# Reading a nanobody interface, one substitution at a time

The target is a transferrin-binding protein B C-lobe/N-lobe beta barrel domain-containing protein from Gammaproteobacteria.

Target sequence: MKIAQLSWISAAMLGLSSLAHAGFDGAISKEEHRQVGESQVWVPFIHSKGKAGIGSTGGKRVDFDGLTVFASQNGEVYTSGSDHNNSKYVFSQVAGQDIWFGEWSSGSSNGQANDRAVYYVGDDTGTTVPTSGSATYTVAGINNGATLAGQFTADFAAQKLNGSLSNSNLAIHLYNNNINAATAEFSGTAVANGLKIGQSQGHFFGADAAFLAGFAKFAGDSTLDTAFGGSKN

Starting nanobody, numbered sequentially along the chain: EVQLVESGGGLVQPGGSLRLSCTASGMISSLYAMGWYRQAPGNQRELAATILSNDKTIYADSVKGRFTISRDKNTVYLQMNSLKPEDTAVYYCHLFDLNLDRDFAEYWGQGTQVTVSS

Predicted complex (target, then binder):
């Protein structure tokens, strides 16, 4: 009885055993300079392979967990790469999971950097998304080094995600994002400050969609681009 | 391009001390880890000690309390005290340059022999 059902599930999960090395999902708003994905660098006690990571486009990726070793930390937010580099990273971890979200910006001692990107990346292993019921998520965000806080509501019966996050300068609303339970992705409309229309996208992570991460991007004004991540309540 | 110049190895009796130094030449970023790995005959290369650009230090459990890593500009020093025969190895200076403006880079010294025997 249990063995027969585990045999069916094990056959499907054993079919997924060839995916054990490709269990990452992520995105970045601009791919010109940076990429997210599985980490490829090992440095004892600092960097590990096979974790959620980031690197220069065309180069190798380092894990975010290892980046925290070099970072300064304020609450849940890590900052790295500010010391006379052309790059600055501001990022956070979702609930201690191998799920990360944040931003990159080009920096310079002469102040000429205007490029930036927002990203998320996480270990997709064991992710499932319900097709009934609903849940709320406590969500944090990052925009231009500042944090945002809010709540999303996932209606898994209707396959819709709605909610908002804000701080004193910026409010982002997700409006009727579509959930694809088969891919664990969501996407749709984001609105900044009730005025600027953009696009949101992201991914659920963990069993029963325990976590999520994503971003909102705004063509024409990337200073509004905001990364976010959250945990089911 | 970075080059590492090591010095300070040698033969010492158990309980003795040695001090290794390694100087990095060339451009390195503001984010890096620099230190020593060691390799005994028949073993894999393992971390002994490293110091990060933010002055955090990391030691292998086998050397904690006996080895001290320090930095002065582009030179790192490994003070090795209370040396044991199991510390016998080739010690390689290692630099990991974590500048994500471009691809990361690893650099290795040529290695210096440390021999602890009576």
């Amino acid at each position: 009885m249990k063995i027969a059902q585990l045999s069916w599930i094990s056959a499907a999960m054993l079919g997924l055993s060839s995916l054990a090395h490709a269990g990452f999902d992520g995105a970045i708003s601009k791919e010109e300079h940076r990429q997210v994905g599985e980490s490829q660098v090992w440095v004892p006690f600092i960097h590990s392979k096979g974790k959620a990571g980031i690197g220069s486009t065309g180069g190798k990726r380092v894990d975010f967990d290892g980046l925290t070793v070099f970072a300064s930390q304020n609450g849940e937010v890590y900052t790295s790469g500010s010391d006379h580099n052309n790059s600055k990273y501001v990022f956070s971890q979702v609930a201690g999971q191998d799920i990360w979200f944040g931003e990159w910006s080009s920096g310079s001692s002469n102040g000429q950097a205007n490029d930036r990107a927002v990203y998320y990346v996480g270990d997709d292993t064991g992710t499932t998304v319900p097709t009934s019921g609903s849940a709320t998520y406590t969500v944090a965000g990052i925009n231009n080094g500042a944090t945002l806080a809010g709540q999303f509501t996932a209606d898994f019966a209707a396959q819709k995600l709605n909610g908002s996050l804000s701080n004193s300068n910026l409010a982002i609303h997700l409006y009727n994002n579509n959930i694809n339970a088969a891919t664990a992705e969501f996407s749709g409309t984001a609105v900044a400050n009730g005025l600027k229309i953009g696009q949101s996208q992201g991914h659920f992570f963990g069993a029963d969609a325990a976590f999520l991460a994503g971003f909102a991007k705004f063509a024409g004004d990337s200073t509004l681009d905001t990364a976010f991540g959250g945990s089911k309540n | 391009e970075v080059q590492l110049v090591e010095s300070g190895g040698g033969l010492v009796q158990p309980g003795g001390s040695l001090r290794l130094s390694c100087t990095a030449s060339g451009m390195i970023s503001s984010l890096y880890a620099m230190g020593w790995y060691r390799q005994a005959p028949g073993n894999q290369r393992e971390l002994a000690a490293t110091i990060l650009s933010n002055d955090k230090t990391i030691y292998a459990d086998s050397v904690k309390g006996r080895f001290t890593i320090s930095r002065d500009k582009n030179t790192v020093y490994l003070q090795m005290n209370s040396l044991k025969p199991e510390d016998t190895a080739v010690y390689y200076c290692h630099l990991f340059d974590l500048n994500l403006d471009r691809d990361f880079a690893e650099y290795w010294g040529q290695g210096t022999q440390v021999t602890v025997s009576s």

All structures and all changes in binding described here are computed predictions; none has been checked by measurement.

## The CDR3 tip and the CDR2 surface

Trial 1. Would the L98N, L100F variant be preferred over the parent sequence for engaging the target? Both residues sit in CDR3. Leu98 packs against the target's Val62 and Phe70. Leu100 packs against Leu67 and Tyr89, and its backbone hydrogen-bonds to Arg34.

Result: No, the parent sequence is predicted to bind better, and it stays unchanged. The model gives no reliable placement for either new side chain. One plausible inference is that polar Asn98 suits the greasy Val62 and Phe70 poorly, but the two substitutions are not separated.

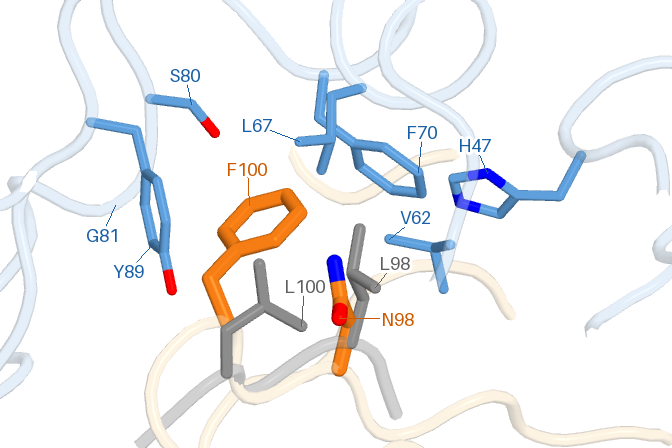
Close-up of L98N and L100F laid onto the earlier design's pose, with the old side chains gray, the new ones orange and target residues including Val62, Leu67, Phe70 and Tyr89 blue. In every panel, a dashed line is a polar contact in that particular model; the discussion ignores those that don't recur across predictions.

Trial 2. Does combining Y32W, S53A and D101V strengthen how the binder holds onto the target? Tyr32 in CDR1 and Ser53 in CDR2 each make only slight contact with the target's Phe70. Asp101 in CDR3 does far more: it forms a salt bridge with Arg34, and its side chain hydrogen-bonds to Ser87 and to the backbone of Asn86 and Ser87.

Result: No, binding is predicted to get weaker, so the parent sequence is kept. The new contacts cannot be read with confidence. Valine has no charge to pair with Arg34, which probably hurts, though the other two substitutions may contribute.

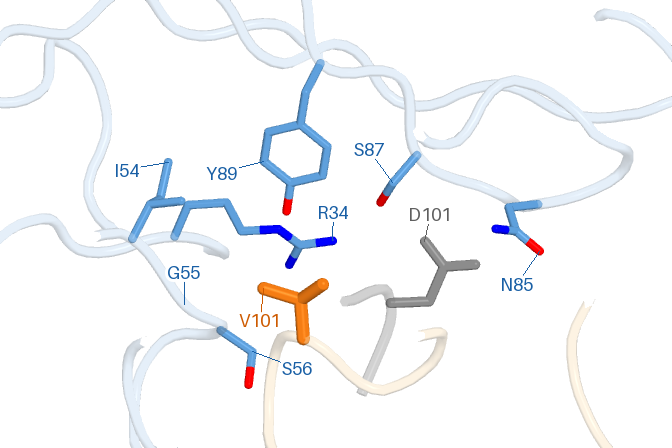
Close-up of D101V laid onto the earlier design's pose, with the target's Arg34, Ser56, Asn85 and Ser87 among the residues drawn.

Trial 3. Does L52H improve binding to the target? Leu52, in CDR2, packs against the target's Ile46 and Phe70.

Result: No, it is predicted to make binding worse, and Leu52 remains. The placement of His52 is uncertain, so its contacts explain little. A likely reason is that histidine is more polar than leucine and fits a greasy surface less well.

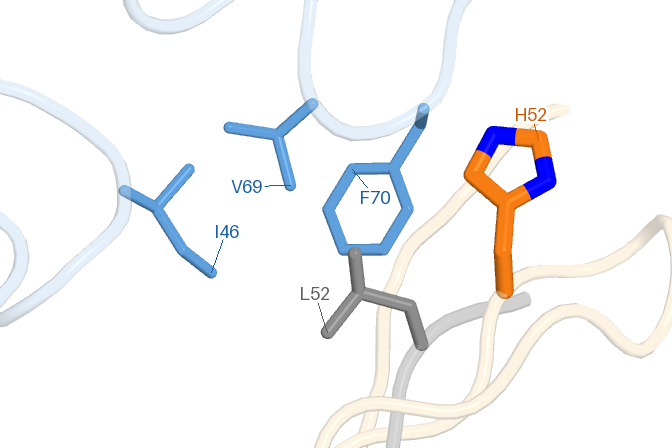
Close-up of L52H, with the target's Ile46, Val69 and Phe70.

Trial 4. Would the N99Q, L100R, D101S variant be preferred over the parent sequence for engaging the target? All three positions are in CDR3. Asn99 has no lasting contact, while Leu100 and Asp101 make the contacts described above, including the salt bridge to the target's Arg34.

Result: No; neither is predicted to bind better, and the parent sequence carries on. Gln99 packs on the target's Ser87, and its side chain hydrogen-bonds to that residue's backbone. Arg100 finds no stable partner, and Ser101 only grazes Ser56 and Gly59. Elsewhere, Leu31 now packs on Ser80, Gly81 and Tyr89, while Asp103 loses its contacts with Gly59 and Lys60. The gains may offset the losses, including that of the salt bridge.

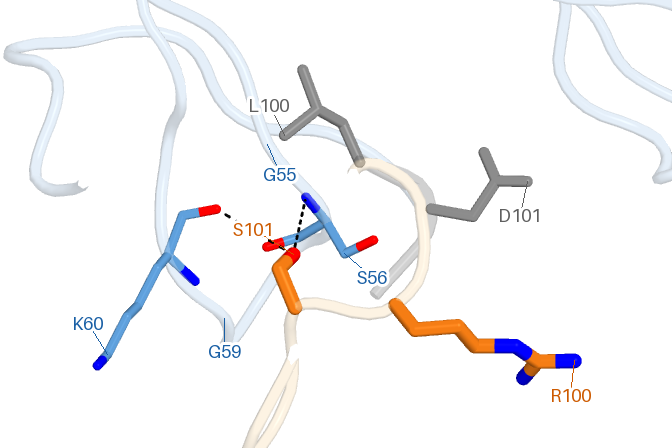
Close-up of L100R and D101S, with the old binder laid onto the new pose and the target's Gly55, Ser56, Gly59 and Lys60 drawn.

Trial 5. Does combining N54F, K56E and D103E strengthen how the binder holds onto the target? In CDR2, the Asn54 side chain hydrogen-bonds to the backbone of the target's Val69, and Lys56 lightly touches the same residue. In CDR3, Asp103 packs on Gly59 and its side chain hydrogen-bonds to the backbone of Lys60.

Result: No, binding is predicted to get much weaker, and none of the three is kept. No dependable pose emerges for the new side chains. Phenylalanine cannot replace the side-chain hydrogen bond of Asn54, which may be part of the cost, but the trial does not say which substitution matters most.

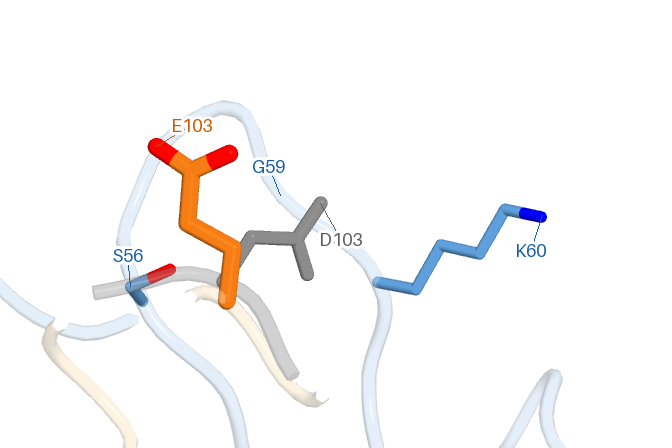
Close-up of D103E laid onto the earlier design's pose, with the target's Ser56, Gly59 and Lys60.

## The CDR1 face and the base of CDR3

Trial 6. Does pairing A33V with F96L improve binding to the target? Ala33 in CDR1 makes slight contact with the target's Ile46. Phe96 in CDR3 packs against Val41, Val43 and His47.

Result: No, it is predicted to be roughly neutral, and the parent sequence stays. Val33 now packs on Ile46, but Leu96 keeps only Val43. The binder also shifts: Ser30 gains a hydrogen bond to Asp83, while Leu100 loses its backbone bond to Arg34. All four side chains are nonpolar, so the exchange may simply trade one greasy contact for another.

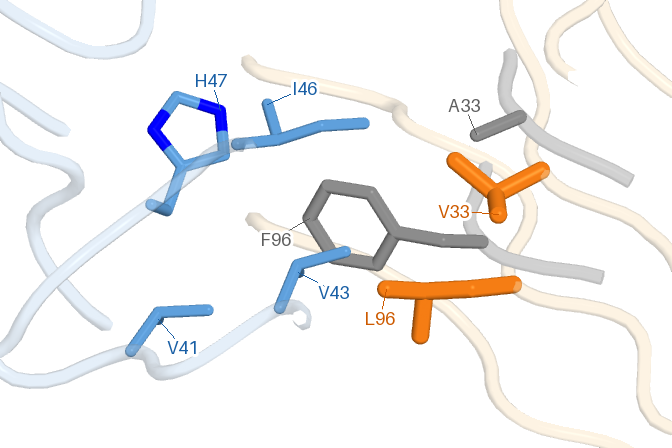
Close-up of A33V and F96L, with the target's Val41, Val43, Ile46 and His47.

Trial 7. Would the Y32K variant be preferred over the parent sequence for engaging the target? Tyr32, in CDR1, makes only slight contact with the target's Phe70.

Result: No, the parent sequence is predicted to bind far better, and Tyr32 is retained. Such light contact does not account for so large a loss, and the position of Lys32 is not well defined. Placing a positive charge near a greasy ring is a plausible contributor.

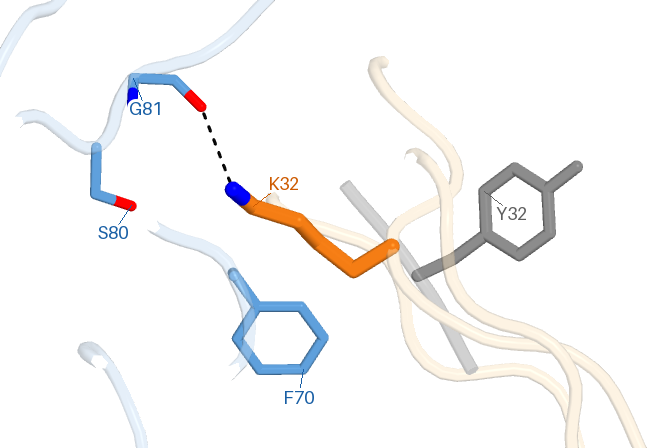
Close-up of Y32K, with the target's Phe70, Ser80 and Gly81.

## CDR2 position 58 and its neighbors

Trial 8. Does combining I58T, D101E and F104E strengthen how the binder holds onto the target? Ile58 in CDR2 packs against the target's Phe45 and Ile46. In CDR3, Asp101 holds Arg34 through its salt bridge, and Phe104 packs on Val41 and Lys60.

Result: No, binding is predicted to weaken, and the parent sequence is unchanged. The new contacts are not resolved. Threonine and glutamate offer less greasy surface than isoleucine and phenylalanine, a likely drawback here, but the three effects cannot be told apart.

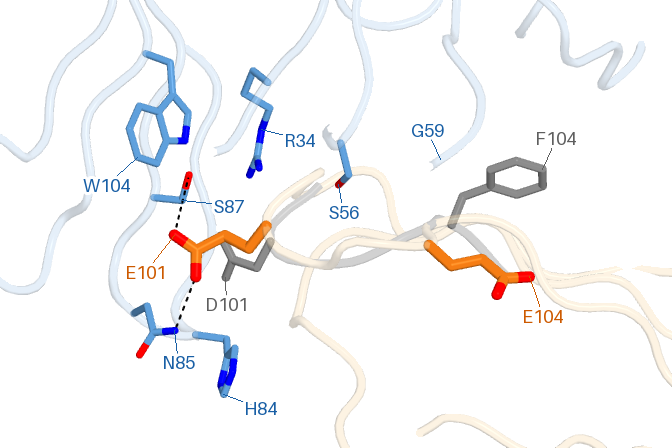
Close-up of D101E and F104E, with the target's Arg34, Ser56, His84 and Ser87 among the residues drawn.

Trial 9. Does I58Y improve binding to the target? The same Ile58 is replaced, this time alone.

Result: Yes, by a large predicted margin, and I58Y joins the parent sequence. Tyr58 packs on the target's Phe45 but gives up Ile46. Nearby, Leu98 gains Val43, Leu100 gains Gly55, and the Asp101 side chain hydrogen-bonds to Ser56. Some contacts disappear, including the backbone bond from Leu100 to Arg34. An aromatic ring facing Phe45 probably suits this spot better than a branched aliphatic chain.

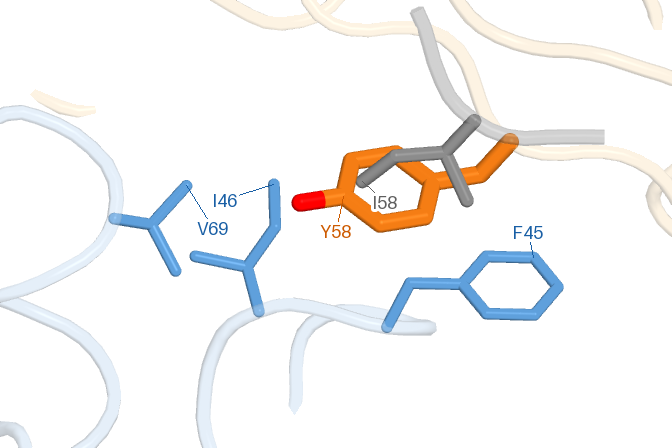
Close-up of I58Y, with the target's Phe45, Ile46 and Val69.

Trial 10. Would the N54F, L100Y variant be preferred over the parent sequence for engaging the target? Asn54 now packs on the target's Phe70 as well as hydrogen-bonding to the backbone of Val69. Leu100 packs on Gly55 and Val62, with a backbone hydrogen bond to Ser56.

Result: No, the parent sequence is predicted to bind better, so both substitutions are dropped. Phe54 keeps Phe70 but loses the hydrogen bond, and Lys56 loses its own bond to the backbone of Val69. Tyr100 actually gains contacts, with Arg34, His47, Leu67 and Tyr89. Lost polar contacts around Val69 may outweigh these, though the pair is not separated.

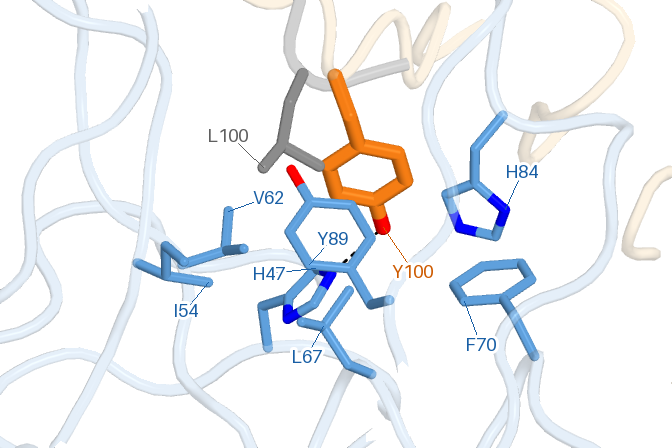
Close-up of L100Y, with the target's His47, Val62, Leu67 and Tyr89 among the residues drawn.

## CDR1 and CDR3 around Ser82 to His84

Trial 11. Does combining S29N, L31P and N99D strengthen how the binder holds onto the target? In CDR1, Ser29 lightly touches the target's His84, and Leu31 packs on Phe70 and Ser82. In CDR3, Asn99 lightly touches His84 and Asn85.

Result: Yes, binding is predicted to strengthen, and all three substitutions are carried forward. Asn29 packs on Asp83, Pro31 keeps both contacts of Leu31, and Asp99 hydrogen-bonds to Ser82. Ser30 also gains a backbone hydrogen bond to Asp83. The added polar contacts are a reasonable explanation, but credit belongs to the set.

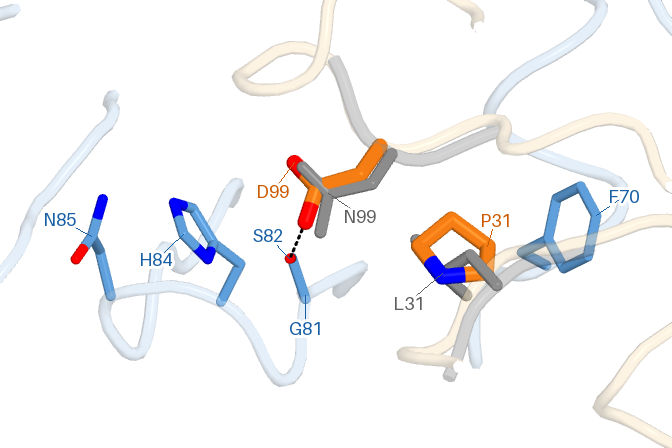
Close-up of L31P and N99D, with the target's Phe70, Ser82, His84 and Asn85 among the residues drawn.

Trial 12. Does pairing N29S with Y58F improve binding to the target? Asn29 packs on the target's Asp83, and Tyr58 packs on Phe45. N29S restores the starting residue.

Result: Yes, it is predicted to, and both substitutions enter the parent sequence. Ser29 still packs on Asp83. Phe58 keeps Phe45 and adds Val69. Removing the hydroxyl from an aromatic side chain among greasy neighbors may help, although the share due to each substitution is unknown.

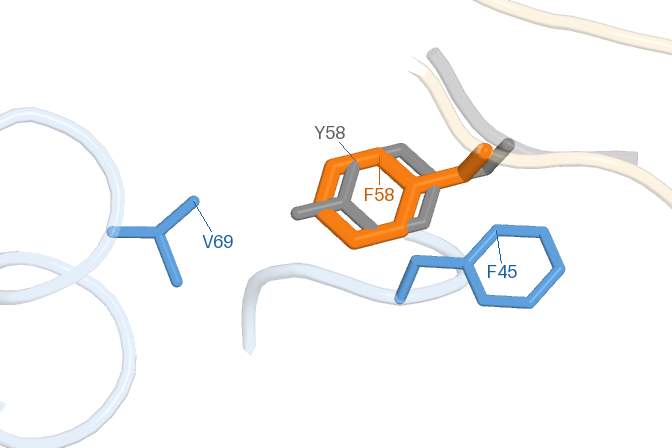
Close-up of Y58F, with the target's Phe45 and Val69.

Trial 13. Would the P31G, Y32R, L52N variant be preferred over the parent sequence for engaging the target? Pro31 packs on the target's Phe70 and Ser82, Tyr32 lightly touches Phe70, and Leu52 packs on Ile46 and Phe70.

Result: No, the parent sequence is predicted to bind far better and is kept. The altered side chains have no trustworthy placement. All three substitutions remove nonpolar surface near Phe70, a likely shared weakness, but none can be singled out.

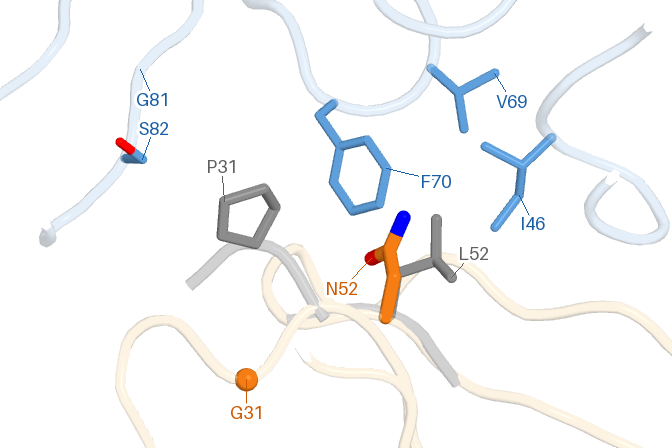
Close-up of P31G and L52N laid onto the earlier design's pose, with the target's Ile46, Val69, Phe70 and Ser82 among the residues drawn.

Trial 14. Does D99R strengthen how the binder holds onto the target? Asp99, in CDR3, hydrogen-bonds to the target's Ser82 and packs on His84.

Result: No, binding is predicted to become much weaker, and Asp99 stays. Arg99 only brushes His84. Asp101 loses its salt bridge with Arg34, and Phe58 loses Val69, while small gains appear at Ser29 and Leu100. Reversing the charge at position 99 probably disturbs the polar contacts on this side.

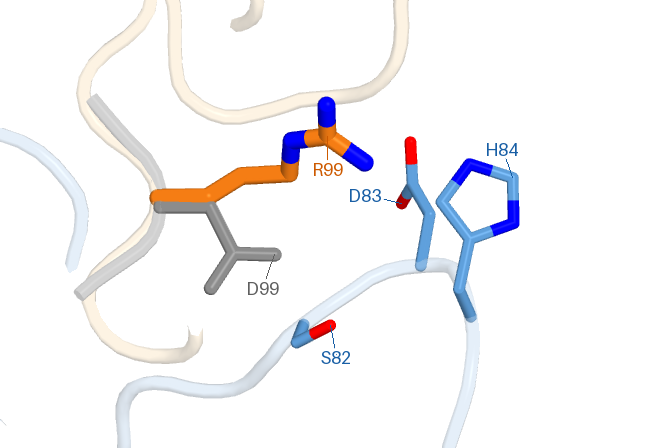
Close-up of D99R, with the target's Ser82, Asp83 and His84.

Trial 15. Does combining P31L, F96Y and F104Q improve binding to the target? Pro31 packs on the target's Phe70 and Ser82, Phe96 on Val43, and Phe104 on Val41, Lys60 and Val62.

Result: No, it is predicted to make binding much worse, and the parent sequence stands. Leu31 keeps only Phe70, Tyr96 packs on Val41 and Val43, and Gln104 barely reaches Lys60 and Val62. Ser30 also loses its backbone hydrogen bonds to Asp83. Replacing a greasy ring with polar glutamine at 104 is one likely cost among three changes.

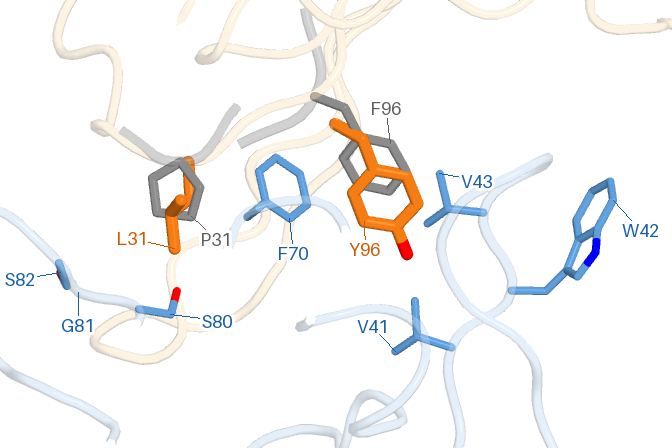
Close-up of P31L and F96Y, with the target's Val41, Val43, Phe70 and Ser82 among the residues drawn.

## The whole interface

The overall best is the parent sequence left after the last trial. It differs from the starting nanobody by L31P, I58F and N99D, and is predicted to bind far better.

Final sequence: EVQLVESGGGLVQPGGSLRLSCTASGMISSPYAMGWYRQAPGNQRELAATILSNDKTFYADSVKGRFTISRDKNTVYLQMNSLKPEDTAVYYCHLFDLDLDRDFAEYWGQGTQVTVSS

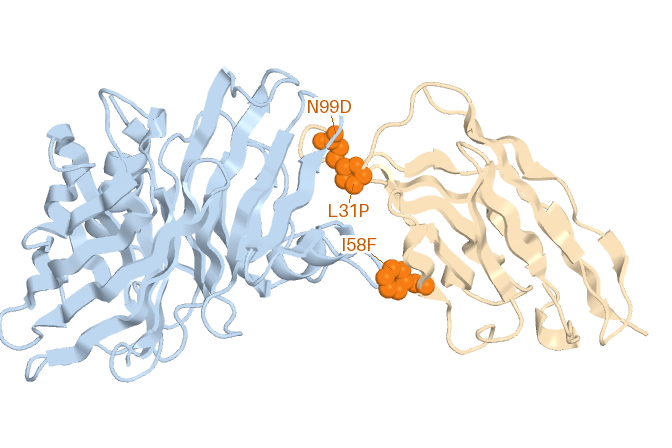
The whole final complex, with the target pale blue, the binder pale orange and the side chains that differ from the start shown as orange spheres.

## What this target wants from a binder

The predictions favor an aromatic residue at position 58, against the target's Phe45. Tyrosine alone gives a large gain over isoleucine, and phenylalanine comes with a further gain alongside N29S. Leu52 should stay greasy: histidine alone weakens binding. Tyr32 is worth keeping despite its light contact, since lysine alone is very damaging.

On the polar side, the predictions favor Asp99 near Ser82 and His84, and arginine there is strongly disfavored. Asp101 pairs with Arg34, but its replacements were tried only in groups, one of them neutral, so its importance is likely rather than proven. Asn54, with its hydrogen bond to the backbone of Val69, also looks worth keeping; phenylalanine appears there only in losing combinations.

Pro31 and Phe104 are supported by grouped trials alone. Position 96 seems to tolerate leucine. Above all, the predictions advise against positive charge at 32 or 99 and polar side chains at 52.